Shaping a minibinder against a four-helix bundle protein

The target is a four-helix bundle protein from the Bacteroidota/Chlorobiota group, and the sequence here may be one domain of it. The site spans several helices and a connecting loop, and mixes hydrophobic and charged side chains.

Target sequence: MSERNNPVLEKSFAFAVRIVKLYKYMMEEKREFTLAKQVLRSGTSVGANIEEAVGGYTKKDFRAKMSIAYKEVRETKYWLRLLKETEYLSPEQFESLHADAEEIARMLFRIIESSKS

The starting minibinder, 71 residues long: SEEEKKKALEKEILAKAKEALEALDKDPNILKNEKVKTRVKSIIVLLRAVVDGDEAEEKYKRLIDYLRAAQ

A model of the two together, with the target as the first chain:
């Protein structure tokens, strides 16, 4: 976990905002509607599950919700890669979003592993 | 060493939790500020992820209680 206070809550919310903007871009500029909905659902679910984890009554519940968030960020990375390979995203757009997703995934993995005590 | 780094981090997180609780004990209405609320939630994540033991559990529960009361 970074000592620079880059908390997963702030990063995941910022990522959700970027995903909503991606969704709008896909709908309005690319006229792609099916994959756009898939990436919207998974990408915004990351932060939503992290918020639920914070409110958990037990460490087990916290870990369970963080694990769901981790699965959602991995799914989001898959959709982003698919959008790049099908040329809906430029390499530059993909790399920017994928780097954010990678950072969140690493944070979640460390949180989950540390919480197994 | 890695052990010394972990102990220092745990101490830092517990200190941040203590400071947050002291502020909330004086005025829980500071949670109306979204930046304060986000900071408290971040401390909860760190407590759950990094720190073990009764002190961390006690501070976690008190912080959660404040957040829930502010909803």
């Amino acid at each position: 976990m970074s000592e620079r206070n880059n908390p997963v809550l702030e990063k995941s919310f910022a990522f959700a905002v970027r995903i909503v903007k991606l969704y709008k871009y896909m709908m309005e500029e690319k006229r792609e509607f099916t994959l756009a909905k898939q990436v919207l659902r998974s990408g915004t679910s990351v932060g939503a599950n992290i918020e639920e984890a914070v409110g958990g009554y037990t460490k087990k519940d916290f870990r369970a919700k963080m694990s769901i968030a981790y699965k959602e960020v991995r799914e989001t990375k898959y959709w982003l890669r698919l959008l790049k390979e099908t040329e809906y995203l430029s390499p530059e757009q993909f790399e920017s979003l994928h780097a954010d997703a990678e950072e969140i995934a690493r944070m979640l993995f460390r949180i989950i592993e540390s919480s197994k005590s | 060493s890695e052990e010394e780094k972990k102990k220092a981090l745990e101490k830092e997180i517990l200190a941040k939790a203590k400071e947050a609780l002291e502020a909330l004990d004086k005025d829980p209405n500071i949670l109306k500020n979204e930046k304060v609320k986000t900071r408290v939630k971040s401390i909860i994540v760190l407590l759950r992820a990094v720190v073990d033991g009764d002190e961390a559990e006690e501070k976690y529960k008190r912080l959660i209680d404040y957040l829930r009361a502010a909803q």

All structures and outcomes here come from computer prediction, and none has been checked by experiment. The starting design, which cannot be placed reliably on the target, is the first lead. Each candidate mutates the current lead and is compared with it.

The first candidate changes Arg48 to Tyr in the binder's third helix, and predicted affinity stays about level. The tyrosine lies against target Thr58, Lys59 and Phe62 and hydrogen bonds to the backbone of Gly56 and Thr58. These contacts bring no clear gain, so the starting design remains the lead.

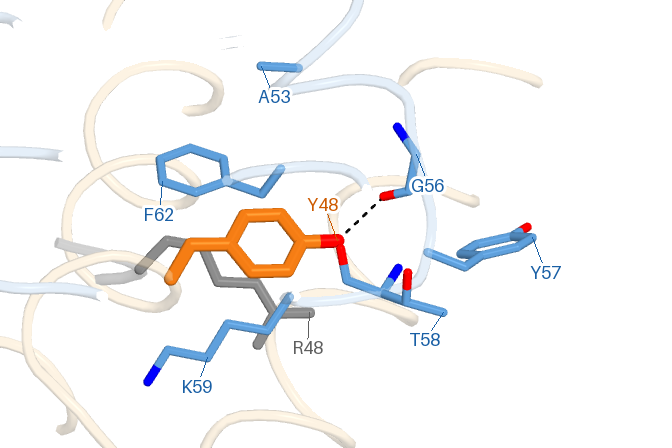
Arg48 to Tyr, with the old side chain in gray, the new one in orange, and target residues including Thr58, Lys59 and Phe62 in blue. The close-ups each come from a single predicted structure, whose polar contacts are dashed; the text goes by what most predictions agree on, which may be fewer bonds.

Next come Val45 to Ile and Arg48 to Phe, both in helix 3, and the modelled interface improves greatly. The binder now has a definite position. Ile45 nestles among target Leu9, Val54, Phe62 and Met66, while Phe48 rests on target Tyr57, Thr58, Lys59 and Phe62, with a backbone hydrogen bond to Lys59. Burying hydrophobic surface probably explains the gain, though neither mutation can take sole credit. Both are carried forward.

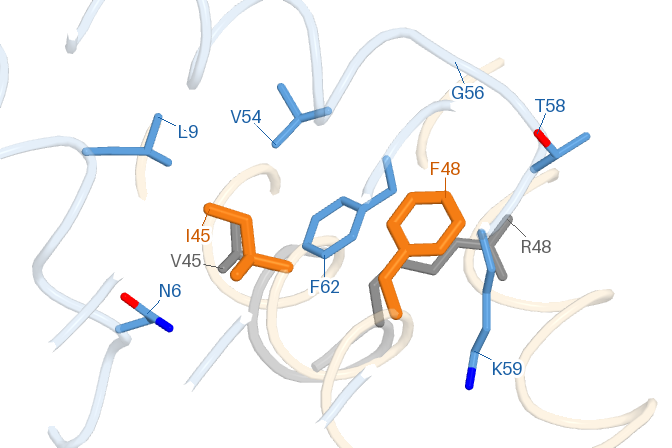
Val45 to Ile and Arg48 to Phe, with target Leu9, Val54, Lys59 and Phe62.

With Arg68 to Leu in helix 4, predicted affinity falls. The arginine lies against target Tyr57 and hydrogen bonds to both it and the backbone of Gly55. Leucine's shorter, nonpolar side chain cannot make those bonds and only grazes Tyr57, which likely accounts for the loss. Arg68 stays.

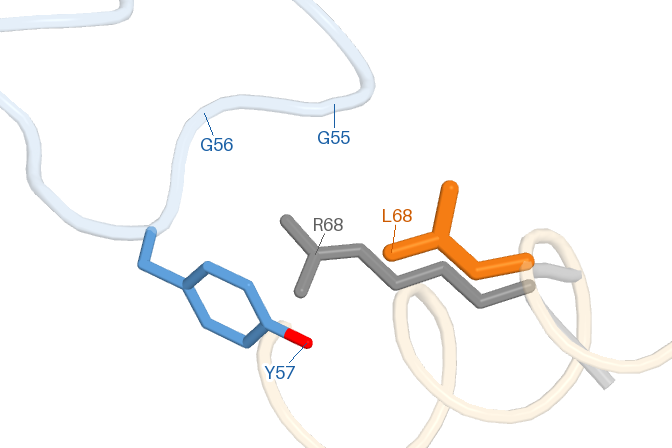
Arg68 to Leu beside target Gly55, Gly56 and Tyr57.

Combining Lys16 to Asn in helix 1 with Ile45 to Phe makes the modelled interface deteriorate sharply. Position 16 trades a faint contact with target Arg4 for one with Met1. Phe45 reaches further, adding target Val8 and Ile50, but binder Phe48 loses target Tyr57. The ring may be too bulky to let its neighbours sit well, although Asn16 could share the blame.

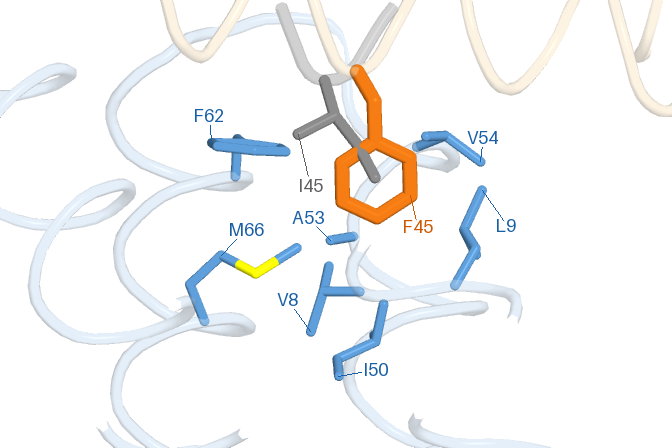
Ile45 to Phe among target Val8, Leu9, Ile50, Val54, Phe62 and Met66.

Thr38 to Phe and Ser42 to Gln, both in helix 3, are together predicted to be damaging. Where the threonine only brushes target Leu9 and Glu10, phenylalanine presses on both and on Pro7. Position 42 shifts from target Asn6 to Pro7, and binder Asp52 gains target Ser117. The added contacts do not explain the decline, and the pair is dropped.

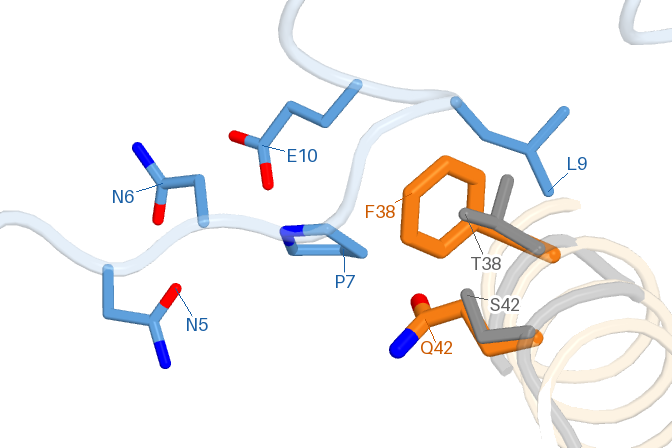
Thr38 to Phe and Ser42 to Gln, with target Asn6, Pro7, Leu9 and Glu10.

Another candidate pairs Phe48 to Val with Asp52 to Ser, in the loop after helix 3. Predicted affinity falls. Valine keeps the backbone hydrogen bond and still meets target Lys59 and Phe62, but no longer reaches Tyr57 or Thr58. Serine gives up the aspartate's salt bridge to target Lys59. Either loss could be responsible.

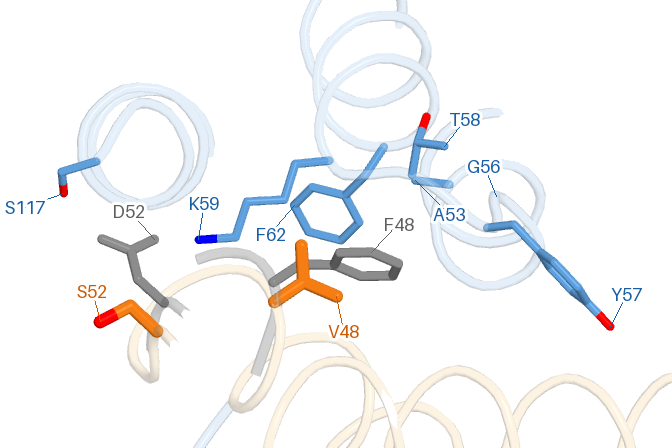
Phe48 to Val and Asp52 to Ser near target Tyr57, Thr58, Lys59 and Phe62.

When helix 3 takes Arg39 to Met and Val50 to Tyr, predicted affinity rises. Position 39 has no lasting contact with the target before or after, whereas Tyr50 reaches target Ser114 from a spot where valine had no stable partner. The longer aromatic side chain plausibly widens the interface, but an indirect effect of Met39 cannot be excluded. Both join the current lead.

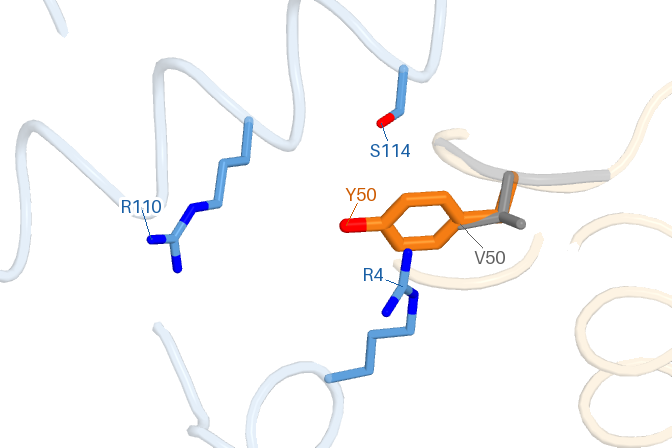
Val50 to Tyr with target Arg4, Arg110 and Ser114.

Lys41 to Tyr with Ala49 to Tyr, again in helix 3, is predicted to be severely damaging, and the binder loses its defined position. In the current lead, Lys41 lies along target Leu9 and Val54 and forms a salt bridge with Glu51. Ala49 sits against target Ile111, close enough for a backbone-to-backbone hydrogen bond with Ser115. The tyrosines remove a charge and may crowd that close approach.

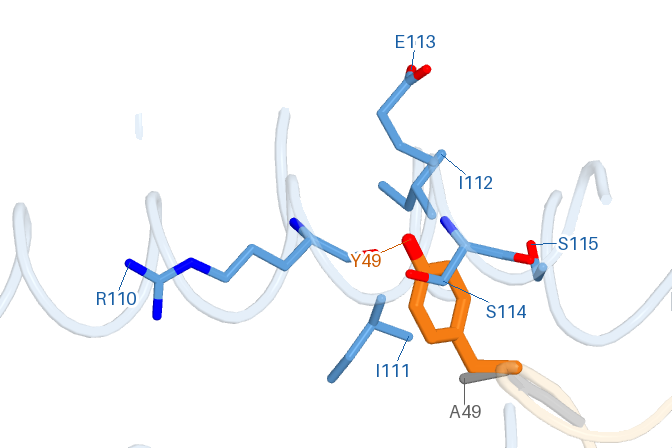
Ala49 to Tyr, overlaid on the earlier design's pose, with target Ile111, Ser114 and Ser115.

Tyr60 to Val, in helix 4, is predicted to be advantageous. The tyrosine only skims target Tyr57, Thr58 and Lys59, and valine keeps just a light touch on Tyr57. Meanwhile, binder Ile64 gains contact with target Gly55. Trimming a large, little-used side chain may let the helix settle against the target loop. This candidate becomes the current lead.

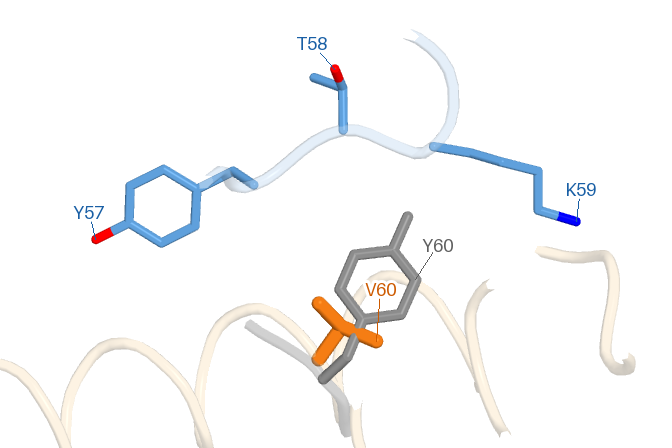
Tyr60 to Val beside target Tyr57, Thr58 and Lys59.

With Leu9 to Glu in helix 1 and Arg68 to Lys, predicted affinity falls steeply, and no reliable binding arrangement emerges. Binder Leu9 normally leans on target Glu3 and Arg4, so a glutamate there might be repelled by Glu3. Lysine keeps the charge at position 68 but may not reproduce arginine's hydrogen bonds to target Gly55 and Tyr57. Neither is kept.

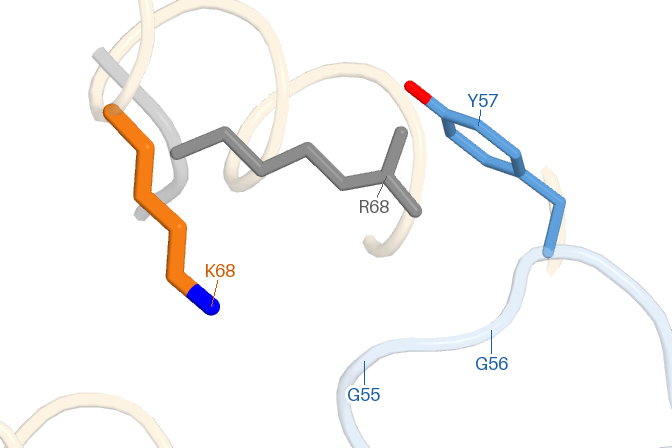
Arg68 to Lys, overlaid on the earlier design's pose, with target Gly55, Gly56 and Tyr57.

The next candidate carries Lys41 to Asp and Ile45 to Trp. The modelled interface deteriorates badly, leaving the binder's placement uncertain. Aspartate puts a negative charge where lysine pairs with target Glu51, and tryptophan may overfill the hydrophobic patch around target Val54 and Phe62. Both are plausible causes, and they cannot be separated here.

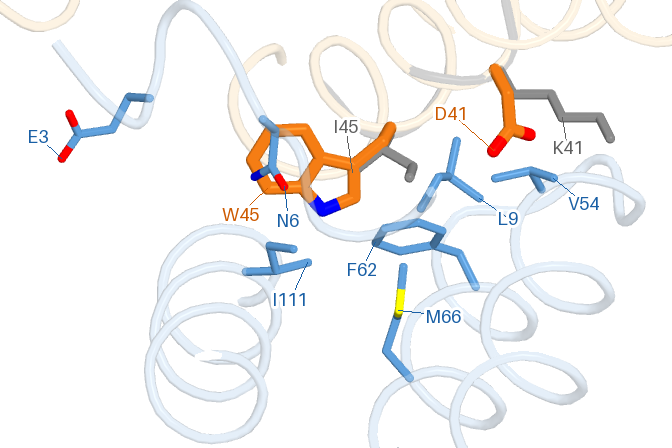
Lys41 to Asp and Ile45 to Trp, overlaid on the earlier design's pose, with target Leu9, Val54, Phe62 and Met66.

Glu12 to Gln in helix 1, together with Ala49 to Tyr, brings a large fall in predicted affinity. Neutral glutamine loses the salt bridge to target Arg4. Tyr49 touches target Arg110, Ile111 and Ser114 but lacks alanine's backbone bond to Ser115. Binder Ser42 and Ile45 pick up target Asn6, while binder Leu9, Ile45 and Tyr50 lose target Arg4, Ile111 and Ser114, respectively. This suggests a shifted binder, to which either mutation could contribute.

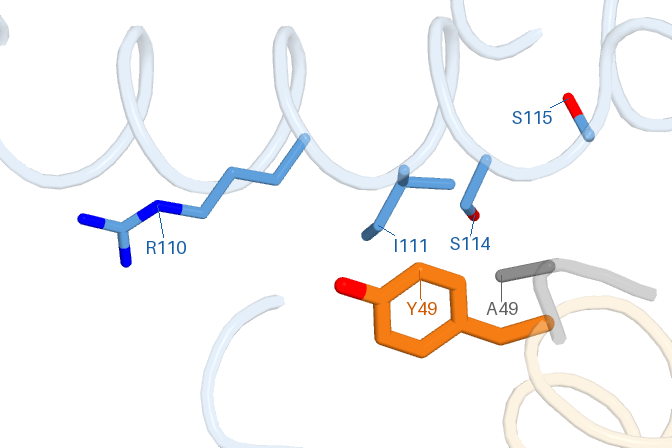
Ala49 to Tyr with target Arg110, Ile111, Ser114 and Ser115.

Changing Phe48 to Ile and Tyr50 to Ile is predicted to be highly damaging, and the binder no longer docks convincingly. In the current lead, Phe48 stretches from target Tyr57 to Phe62, and Tyr50 touches both target Glu3 and Ser114. Shorter, branched isoleucines probably cannot cover the same surfaces.

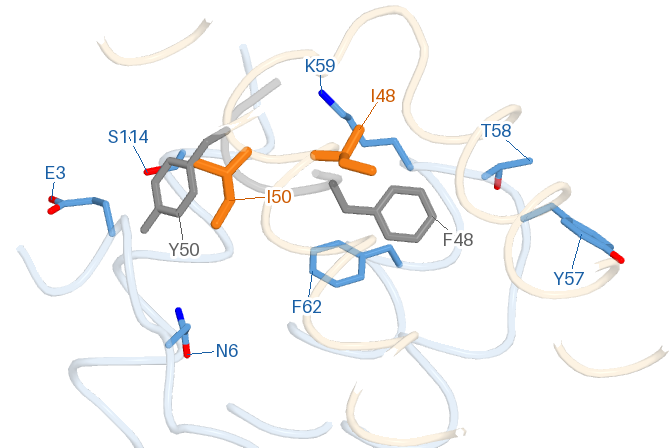
Phe48 to Ile and Tyr50 to Ile, overlaid on the earlier design's pose, with target Glu3, Tyr57, Phe62 and Ser114.

On its own, Ile44 to Arg in helix 3 makes predicted affinity fall sharply, with no trustworthy placement left. The isoleucine rests on target Val54. A long, charged side chain is probably costly to bury against that nonpolar surface, and Ile44 stays.

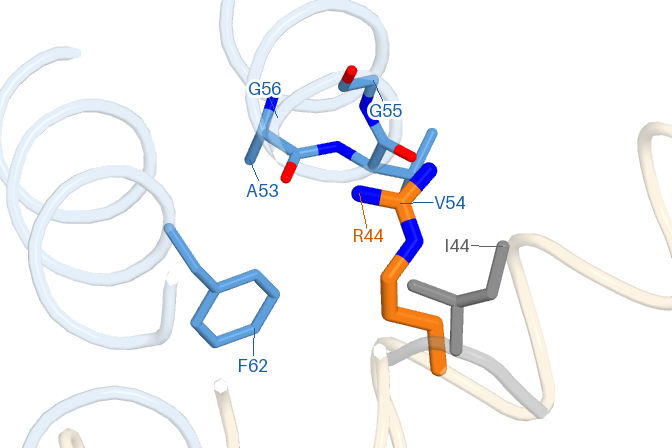
Ile44 to Arg, overlaid on the earlier design's pose, with target Ala53, Val54, Gly55 and Phe62.

Under Glu12 to Tyr and Tyr50 to His, the modelled interface deteriorates greatly and the binder's position becomes unclear. Tyrosine cannot replace Glu12's salt bridge to target Arg4, and the smaller, more polar histidine may fit less well between target Glu3 and Ser114. How the loss divides between them is unknown.

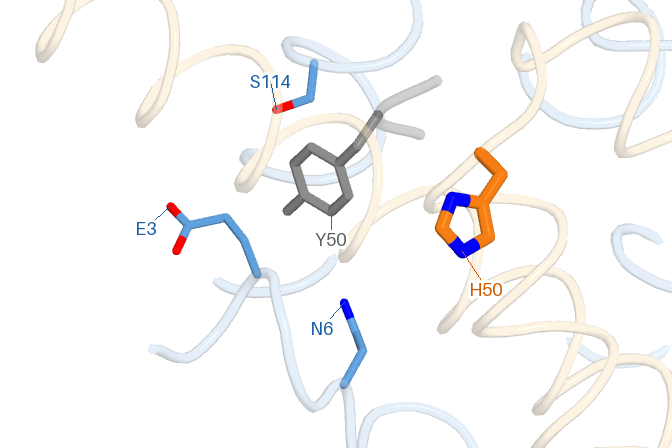
Tyr50 to His, overlaid on the earlier design's pose, with target Glu3, Asn6 and Ser114.

Lys16 to Arg in helix 1 and Lys61 to Arg in helix 4 are predicted to be tolerated, with no clear change. Like the lysines, Arg16 hydrogen bonds to the backbone of target Arg4 and Arg61 lies against target Tyr57. Binder Leu46 gains target Asn6, while binder Val51 loses its backbone bond to target Lys59 and binder Ile64 loses target Gly55. The exchanges seem to balance, and the current lead stands.

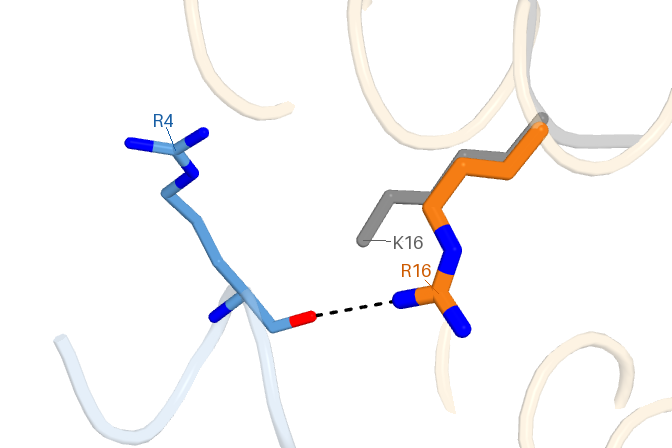
Lys16 to Arg beside target Arg4.

The best design overall carries Arg39 to Met, Val45 to Ile, Arg48 to Phe, Val50 to Tyr and Tyr60 to Val. Its interface is modelled with confidence, and its predicted affinity is far above that of the start.

Final sequence: SEEEKKKALEKEILAKAKEALEALDKDPNILKNEKVKTMVKSIIILLFAYVDGDEAEEKVKRLIDYLRAAQ

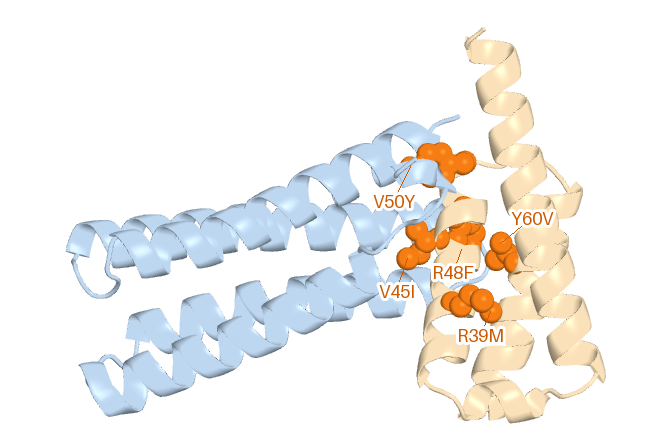
The final complex, with the target in pale blue, the binder in pale orange and the side chains that differ from the start as orange spheres.

For this target, the predictions favor a hydrophobic centre of well-matched size on binder helix 3: Ile44 against target Val54, Ile45 among target Leu9, Val54, Phe62, Met66 and Ile111, and the Phe48 ring across target Tyr57 to Phe62. Beside these, they favor a small Ala49 near target Ser115, Tyr50 reaching target Glu3 and Ser114, and a compact valine at binder position 60.

Around that centre, the favored contacts include salt bridges from binder Glu12, Lys41 and Asp52 to target Arg4, Glu51 and Lys59, respectively. On helix 4, Lys61, Ile64, Asp65 and Arg68 gather around target Tyr57, with the last two supplying hydrogen bonds.

The clearest things to avoid in the binder, each tested alone, are arginine at 44 and leucine at 68. Paired mutations also argue, less directly, against large rings at 45 or 49, smaller replacements for Phe48 or Tyr50, and removing the salt-bridging charges.